An Antibody Fv Against a Xylose Isomerase-like TIM Barrel Protein

A tryptophan, the bulkiest of the amino acids, sits in a loop of the site considered here, near helices rich in charged side chains. The target is a xylose isomerase-like TIM barrel domain-containing protein from a Verrucomicrobiota bacterium, possibly a single domain of it. All structures and outcomes below come from computer prediction, and none has been measured in the laboratory.

Target sequence: MLDEIAAPHVGYWHDMGHIQIKENLGFLDHAEWLRTIAHRTIGCHMQDVNWPGQDHQPPFLGDMKLEPLTRLLPENCQIVWELSPRLSSEEVIQSRGIWKERFGE

Starting Fv: VH: EVQLLESGGGLVQPGGSLRLSCAASGISIFDYYYMYWVRQAPGKGLEWIGSIFSGGRTVTYYADSAKGRFTISRDNSKNTLYLQMNSLRAEDTAVYYCARDLSYYSGNDLLWGQGTLVTVSS VL: DIQMTQSPSSLSASVGDRVTITCQASESIRPAFLAWYQQKPGKAPKLLIYRASSLQSGVPSRFSGSGSGTDFTLTISSLQPEDFATYYCQQSSPYSPYWLTFGGGTKVEIK

Structure prediction before any mutation:
Amino acid sequence: MLDEIAAPHVGYWHDMGHIQIKENLGFLDHAEWLRTIAHRTIGCHMQDVNWPGQDHQPPFLGDMKLEPLTRLLPENCQIVWELSPRLSSEEVIQSRGIWKERFGE
Amino acid sequence: EVQLLESGGGLVQPGGSLRLSCAASGISIFDYYYMYWVRQAPGKGLEWIGSIFSGGRTVTYYADSAKGRFTISRDNSKNTLYLQMNSLRAEDTAVYYCARDLSYYSGNDLLWGQGTLVTVSS
Amino acid sequence: DIQMTQSPSSLSASVGDRVTITCQASESIRPAFLAWYQQKPGKAPKLLIYRASSLQSGVPSRFSGSGSGTDFTLTISSLQPEDFATYYCQQSSPYSPYWLTFGGGTKVEIK
Repeated sequence: MLDEIAAPHVGYWHDMGHIQIKENLGFLDHAEWLRTIAHRTIGCHMQDVNWPGQDHQPPFLGDMKLEPLTRLLPENCQIVWELSPRLSSEEVIQSRGIWKERFGE
Repeated sequence: EVQLLESGGGLVQPGGSLRLSCAASGISIFDYYYMYWVRQAPGKGLEWIGSIFSGGRTVTYYADSAKGRFTISRDNSKNTLYLQMNSLRAEDTAVYYCARDLSYYSGNDLLWGQGTLVTVSS
Repeated sequence: DIQMTQSPSSLSASVGDRVTITCQASESIRPAFLAWYQQKPGKAPKLLIYRASSLQSGVPSRFSGSGSGTDFTLTISSLQPEDFATYYCQQSSPYSPYWLTFGGGTKVEIK
């Protein structure tokens, strides 16, 4: 699908939550999709998901095994957090702390 | 068919060394997965010994009972995980299992090998 | 570090009995990271329940799991001859996914 519209300037933005929900519903393998599309991936909307479909959760505080999936992203991939505005400051601080420990940023 | 197969167990004297292998077939064993060593002494429960993750940089982790004596490594060209055990003690007598996460989904779904017995005795 | 306290350590039961095994965590854990394993002598552990309550493919429906917070339960609604084994709860954390924590085990023996 994306290959049919791929001009040199068209990049893929991976939505970590939406694709995980599709995997939870049985439509695809998240890791295999990431590997397949990696050469076209330029950015990622980062979030965690509570099973089966509650998205916009702070990274590492939901139900995903997030670290392995994130490491499948290209090294120069832009990462933009998709946080619910209803999160407490404690949740955001905890999530960002774990992220820094795992990825150094 | 996907399998993990441990080998290299046997009888060794206290203070000795032994190297265990965990060979995978039907699956690439290690890229962007946690791999584990877990042991079980006769008549006892399961004890986590250590882990390895190879997602870019390789990182290893060890239980206190293993630190300084055991080393986990891998050889991707042989699709094989290793456990080097040094300064062995009687309490290291156990069946040693390797395991791998089956998916990038939550970390409770493990593929286990069949185990290899290590006996440390005079 | 999280400790998992499993009880009872052993029990005797008859075919057809309802069996309940409990596992208590030293601090609250998410159900997504709690599993139950069955182990028979000379065999590797076999996954029964993942995400605290989800039945693994191929596992009989007489097995069920429940719980949240610190308290988790495995139930066998009608014990069968092939269910005599040792059962373990197991936990990992999204913070320390490299660390596997097992309960001490519950040996289910035939009466």

Each chain is numbered sequentially, not by an antibody scheme. Binder residues are marked heavy or light, and all others belong to the target. Every round modifies the current lead, initially the starting Fv, and is compared with it.

The first round makes the replacement light R51V in CDR-L2, where the arginine lies against the target's Trp51. The variant ranks lower and has no reliable pose, so the starting Fv remains the lead. Arginine can lay its long, flat-ended side chain over an aromatic ring, which valine is probably too short to reach.

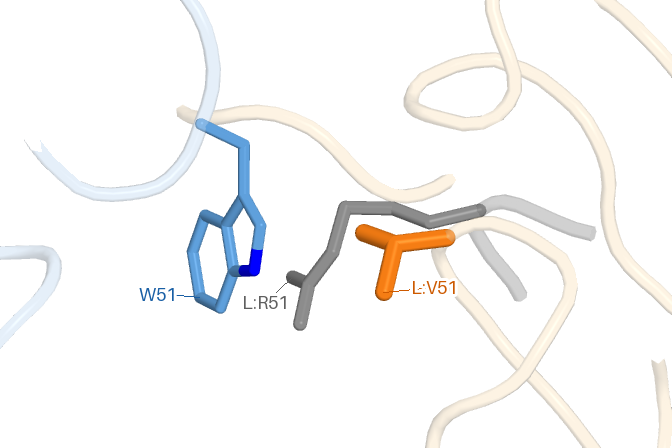
Light R51V beside target Trp51, with the old side chain gray, the new one orange and target residues blue. Dashes in these pictures mark polar contacts in a single prediction; the text goes by what most predictions agree on, which may be fewer bonds.

Round 2 combines heavy Y34H in CDR-H1 with heavy G55Q in CDR-H2. The tyrosine hydrogen-bonds to Glu67, and the glycine grazes Arg71. The pair is computed to be highly unfavorable, leaving the binding mode uncertain. Histidine may fall short of Glu67, although the glutamine could also be responsible.

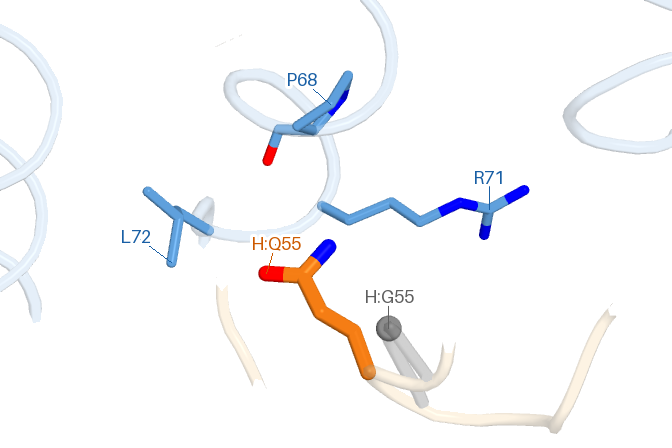
Heavy G55Q, overlaid on the earlier pose, with target Pro68, Arg71 and Leu72.

In round 3, heavy Y32L alters a CDR-H1 ring resting on Arg71 and Leu72, while light R51N alters the partner of Trp51. This design scores far below the lead and cannot be placed with confidence. Losing the arginine was already costly, so the result says little about leucine.

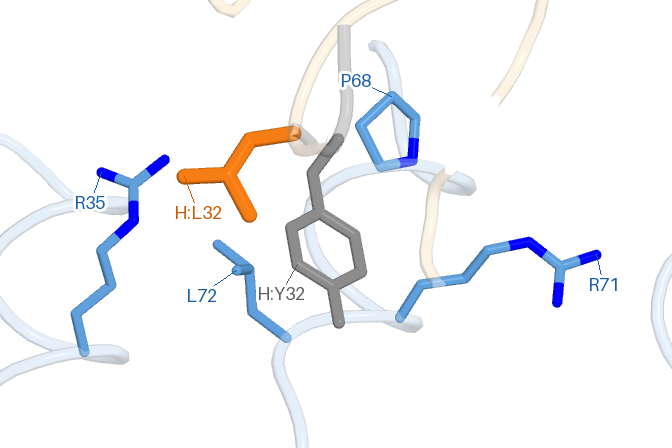
Heavy Y32L, overlaid on the earlier pose, with target Arg35, Pro68, Arg71 and Leu72.

Round 4 tests light A32K in CDR-L1, where the alanine sits against Asp63. The replacement is predicted to destabilize the complex severely, and no dependable pose emerges. Although lysine complements aspartate in charge, there may be room here only for a small side chain.

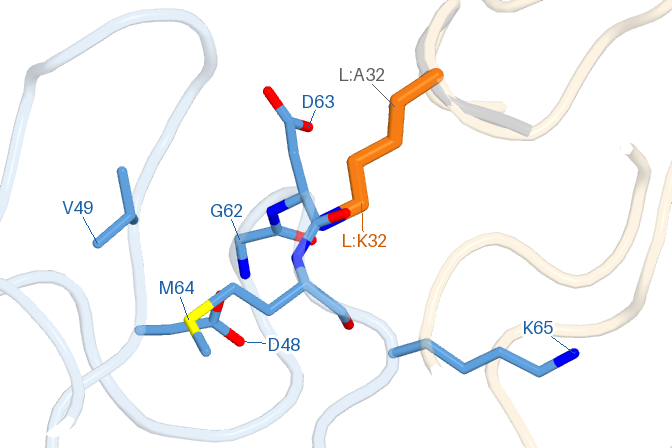
Light A32K, overlaid on the earlier pose, near target Gly62, Asp63, Met64 and Lys65.

Round 5 makes heavy Y32V alone, again removing the ring that meets Arg71 and Leu72. The variant ranks higher and becomes the current lead. Valine keeps the Leu72 contact and trades Arg71 for Ala31 and Arg35, while heavy Tyr34 now packs on Pro68. A compact hydrophobic side chain seems to let the loop settle better against these helices.

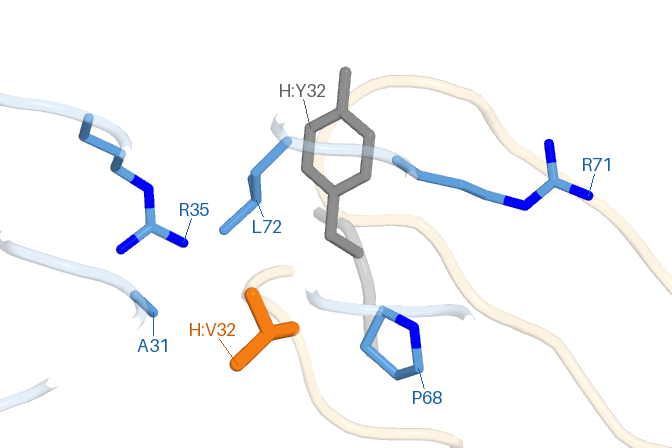
Heavy Y32V among target Ala31, Arg35, Pro68, Arg71 and Leu72.

Round 6 pairs heavy D31Y with heavy Y34R. The aspartate forms a salt bridge with Arg35, and the tyrosine bonds to Glu67 while packing on it and Pro68. The result is expected to be a much weaker binder, with no trustworthy pose. Giving up either the ion pair or the ring could account for this.

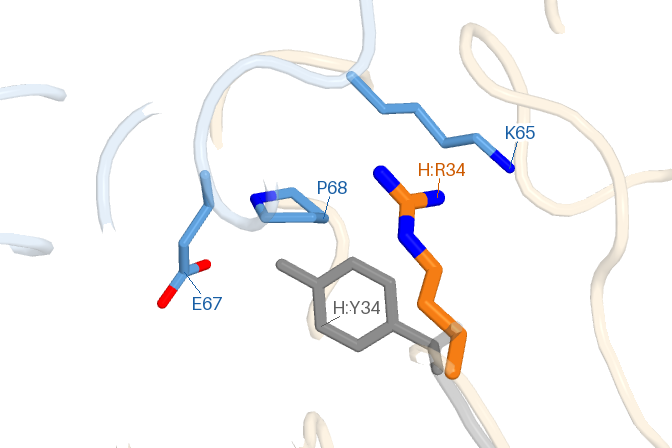
Heavy Y34R, overlaid on the earlier pose, with target Lys65, Glu67 and Pro68.

Light R51E and light Y98A follow in round 7. The arginine covers Trp51, whereas the CDR-L3 tyrosine only brushes Glu67. The variant ranks far lower, and its placement is unresolved. Glutamate is probably a poor partner for an electron-rich ring, and the lost tyrosine may also have supported its own loop.

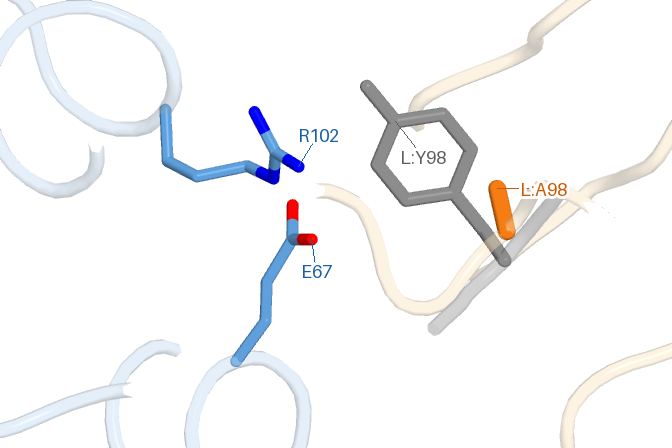
Light Y98A, overlaid on the earlier pose, with target Glu67 and Arg102.

Round 8 joins heavy Y34H, at the tyrosine touching Glu67 and Pro68, to light A32N, at the alanine beside Asp63. Together they are computed to be strongly unfavorable, without a credible pose. Either a shorter ring at heavy 34 or crowding at light 32 would fit earlier rounds.

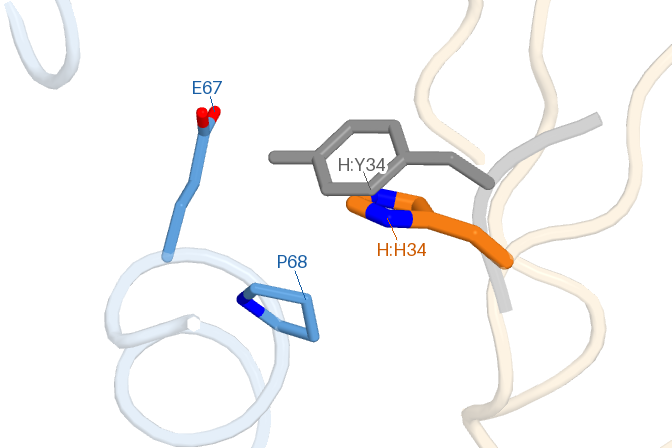
Heavy Y34H with target Glu67 and Pro68.

Round 9 makes heavy Y104S in CDR-H3 and light Y95S in CDR-L3. Heavy Tyr104 bonds to Glu23 and the His30 backbone, and packs on Ala31 and Leu69. Light Tyr95 bonds to Gln94, packs on Ile98 and makes a backbone hydrogen bond with Arg102. The double replacement scores above the lead and takes its place. Both serines touch the target only lightly, but heavy Tyr34 gains a hydrogen bond to Arg71, and light Ser96 a backbone bond to Arg102. Removing bulk may let neighboring residues seat better, though neither replacement can be credited separately.

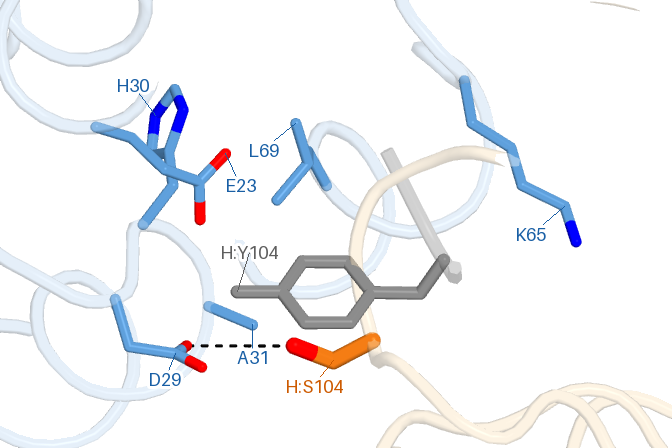
Heavy Y104S with target Glu23, Asp29, His30, Ala31 and Leu69.

In round 10, heavy F53Q replaces a CDR-H2 ring lying on Pro68 and Arg71. Light R30I replaces a CDR-L1 arginine that bonds to Asn50, packs on Gly62 and forms a salt bridge with Asp63. The design ranks far lower, with no clear binding mode. Each change plausibly hurts, since one puts a polar group at a packing site and the other a hydrocarbon at a polar site.

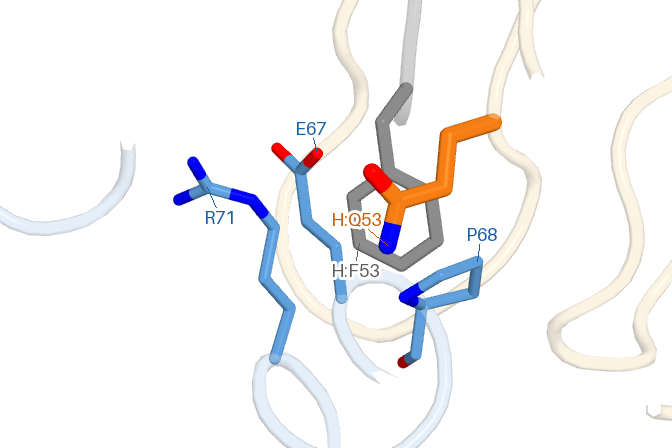
Heavy F53Q with target Glu67, Pro68 and Arg71.

Round 11 introduces heavy G56S, at a CDR-H2 glycine with no persistent contact, and light S95Y, at the serine grazing Ile98. The pair is predicted to destabilize the complex and is dropped. The restored tyrosine packs on Leu61 and Ile98, the new serine skims Glu75, and heavy Asp31 pairs with Arg35. However, heavy Tyr34 loses its bond to Arg71, and heavy Tyr105 its backbone bond to Lys65. Local gains may come at the cost of the fit elsewhere.

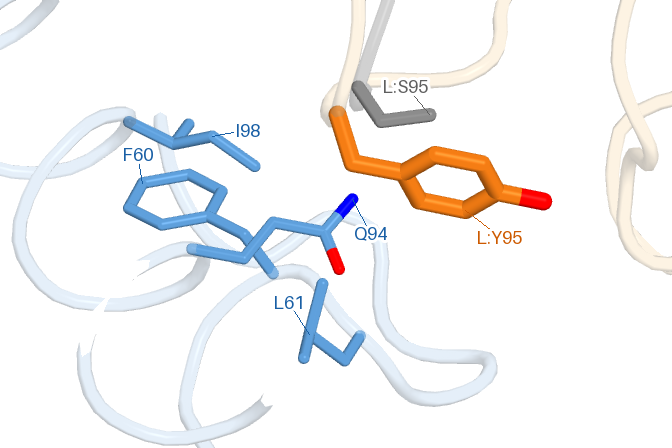
Light S95Y with target Phe60, Leu61, Gln94 and Ile98.

Round 12 couples heavy Y36T with light P94Y. The tyrosine hydrogen-bonds to Lys65, while the proline packs on Phe60 and makes a backbone bond with Arg102. The variant ranks about level, and the lead is retained. Threonine makes no lasting contact, whereas light Tyr94 keeps the proline's partners and adds Glu67. Heavy Tyr33 gains packing on Ala31, Lys65 and Pro68, but heavy Val32 leaves Arg35 and Leu72, and heavy Tyr105 loses its Lys65 bond. Gains and losses appear to cancel.

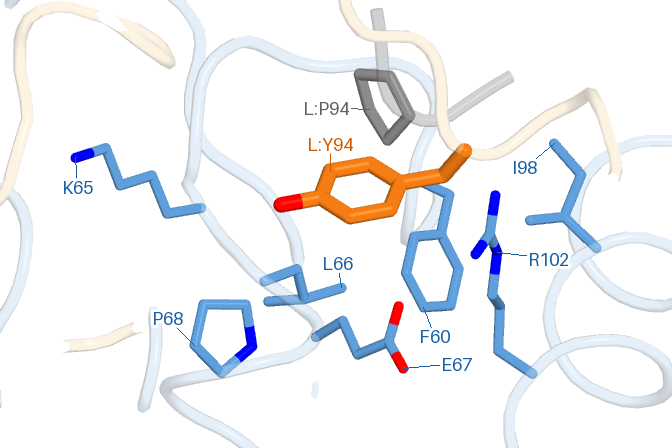
Light P94Y with target Phe60, Glu67 and Arg102.

Round 13 applies light R30Y to the arginine engaging Asn50, Gly62 and Asp63, and light S95P to the serine near Ile98. The design scores far below the lead, and its pose is doubtful. Tyrosine cannot supply the salt bridge, and proline may additionally strain CDR-L3.

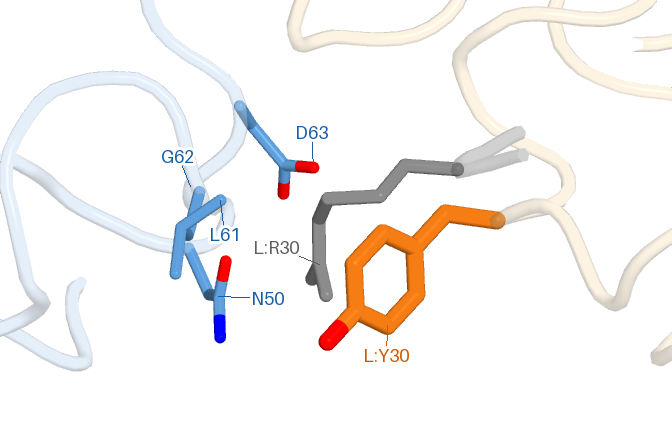
Light R30Y with target Asn50, Leu61, Gly62 and Asp63.

Round 14 combines light R30Y, at that same arginine, with heavy V59T, at a CDR-H2 valine resting on Arg71. A much weaker binder is expected, again with no settled pose. Valine and threonine are similar in shape, so suspicion falls mainly on the loss of the Asp63 pairing.

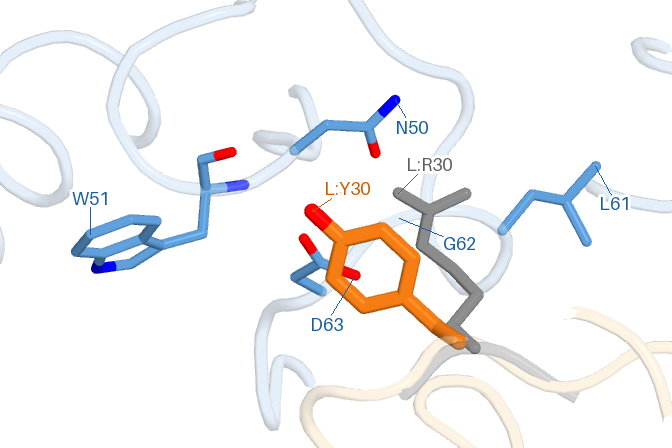
Light R30Y, overlaid on the earlier pose, near target Asn50, Trp51, Gly62 and Asp63.

In round 15, light R30Y accompanies heavy R57L, whose CDR-H2 arginine forms a salt bridge with Glu75. The combination is computed to be very unfavorable and yields no convincing pose. Every variant lacking light Arg30 has fared badly, which suggests that it anchors the interface, although it is never replaced alone.

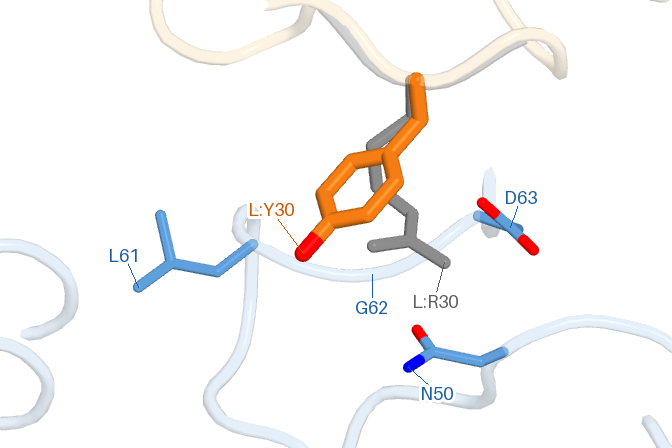
Light R30Y, overlaid on the earlier pose, beside target Asn50, Leu61, Gly62 and Asp63.

Round 16 makes heavy Y105F in CDR-H3, where the tyrosine shares a backbone-to-backbone hydrogen bond with Lys65. The ranking is essentially unchanged, so the lead stays. Phenylalanine packs on Gln20, Asn24, Trp51, Asp63 and Met64, and heavy Ser104 packs on Leu69. The hydroxyl seems dispensable, and the extra packing brings no net predicted gain.

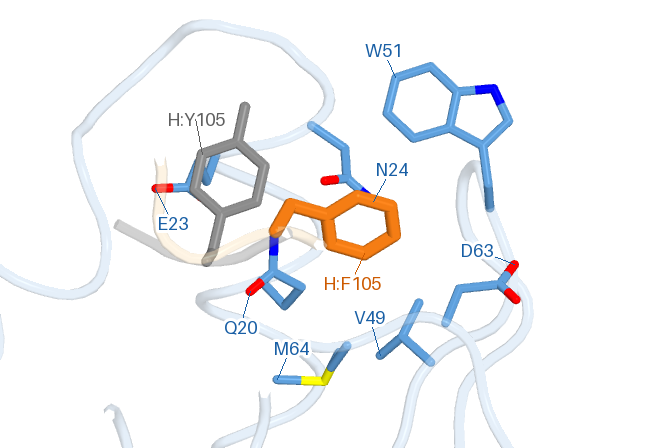
Heavy Y105F, with the old binder overlaid on the new pose, near target Gln20, Asn24, Trp51, Asp63 and Met64.

Round 17 pairs heavy G55Y, at a glycine now just reaching Leu72, with heavy Y105N, at the tyrosine backbone-bonded to Lys65. The pair is predicted to stabilize the complex and becomes the current lead. Heavy Tyr55 packs on Arg35 and Leu72, while heavy Asn105 lightly touches Gln20, Glu23, Asn24 and Lys65. Heavy Asp31 forms its salt bridge with Arg35, and heavy Ser104 bonds to the His30 and Ala31 backbones. The new ring may fill vacant space while the smaller asparagine lets CDR-H3 settle, but their contributions cannot be separated.

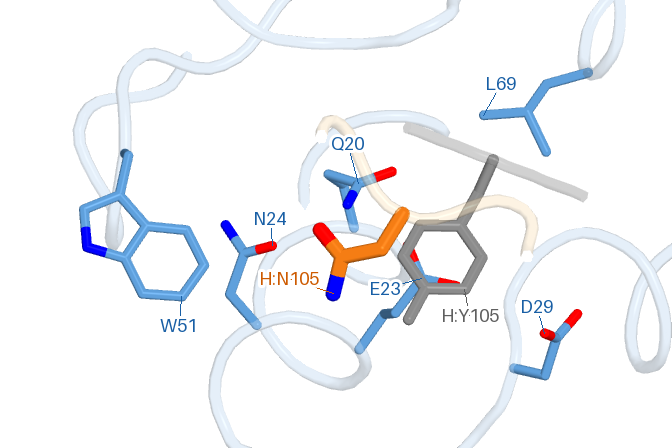
Heavy Y105N with target Gln20, Glu23, Asn24 and Trp51.

This design is the best overall. It carries heavy Y32V, G55Y, Y104S and Y105N with light Y95S, ranks far above the starting Fv, and has a confidently predicted interface.

Final Fv: VH: EVQLLESGGGLVQPGGSLRLSCAASGISIFDVYYMYWVRQAPGKGLEWIGSIFSYGRTVTYYADSAKGRFTISRDNSKNTLYLQMNSLRAEDTAVYYCARDLSSNSGNDLLWGQGTLVTVSS VL: DIQMTQSPSSLSASVGDRVTITCQASESIRPAFLAWYQQKPGKAPKLLIYRASSLQSGVPSRFSGSGSGTDFTLTISSLQPEDFATYYCQQSSPSSPYWLTFGGGTKVEIK

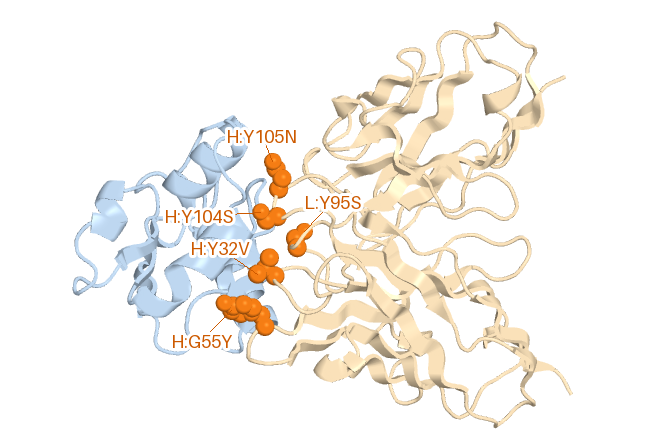
The final complex, with the target pale blue, the binder pale orange and side chains that differ from the start as orange spheres.

Along the target's loops, the predictions favor arginine at light 51 against Trp51, arginine at light 30 for Asn50 and Asp63, and a small alanine at light 32. Heavy Asp101 pairs with Lys65, and light Pro94 and Ser96 hold Arg102 through backbone bonds, though these contacts are not tested in isolation.

On the helices, they favor tyrosine at heavy 34 for Glu67 and Arg71, and a compact valine at heavy 32 against Ala31, Arg35 and Leu72. The best model also has aromatic rings at heavy 53 and 55 covering Pro68, Arg71, Leu72 and Arg35 between them, and heavy Asp31 pairing with Arg35. Small polar residues suit heavy 104, heavy 105 and light 95, at least in the combinations tried.

The predictions argue against removing either light arginine, enlarging light Ala32 or exchanging heavy Tyr34, with the caution that much of this evidence comes from paired replacements. They also discourage adding bulk merely to gain contacts, since a large ring can touch more of this target without improving the computed fit.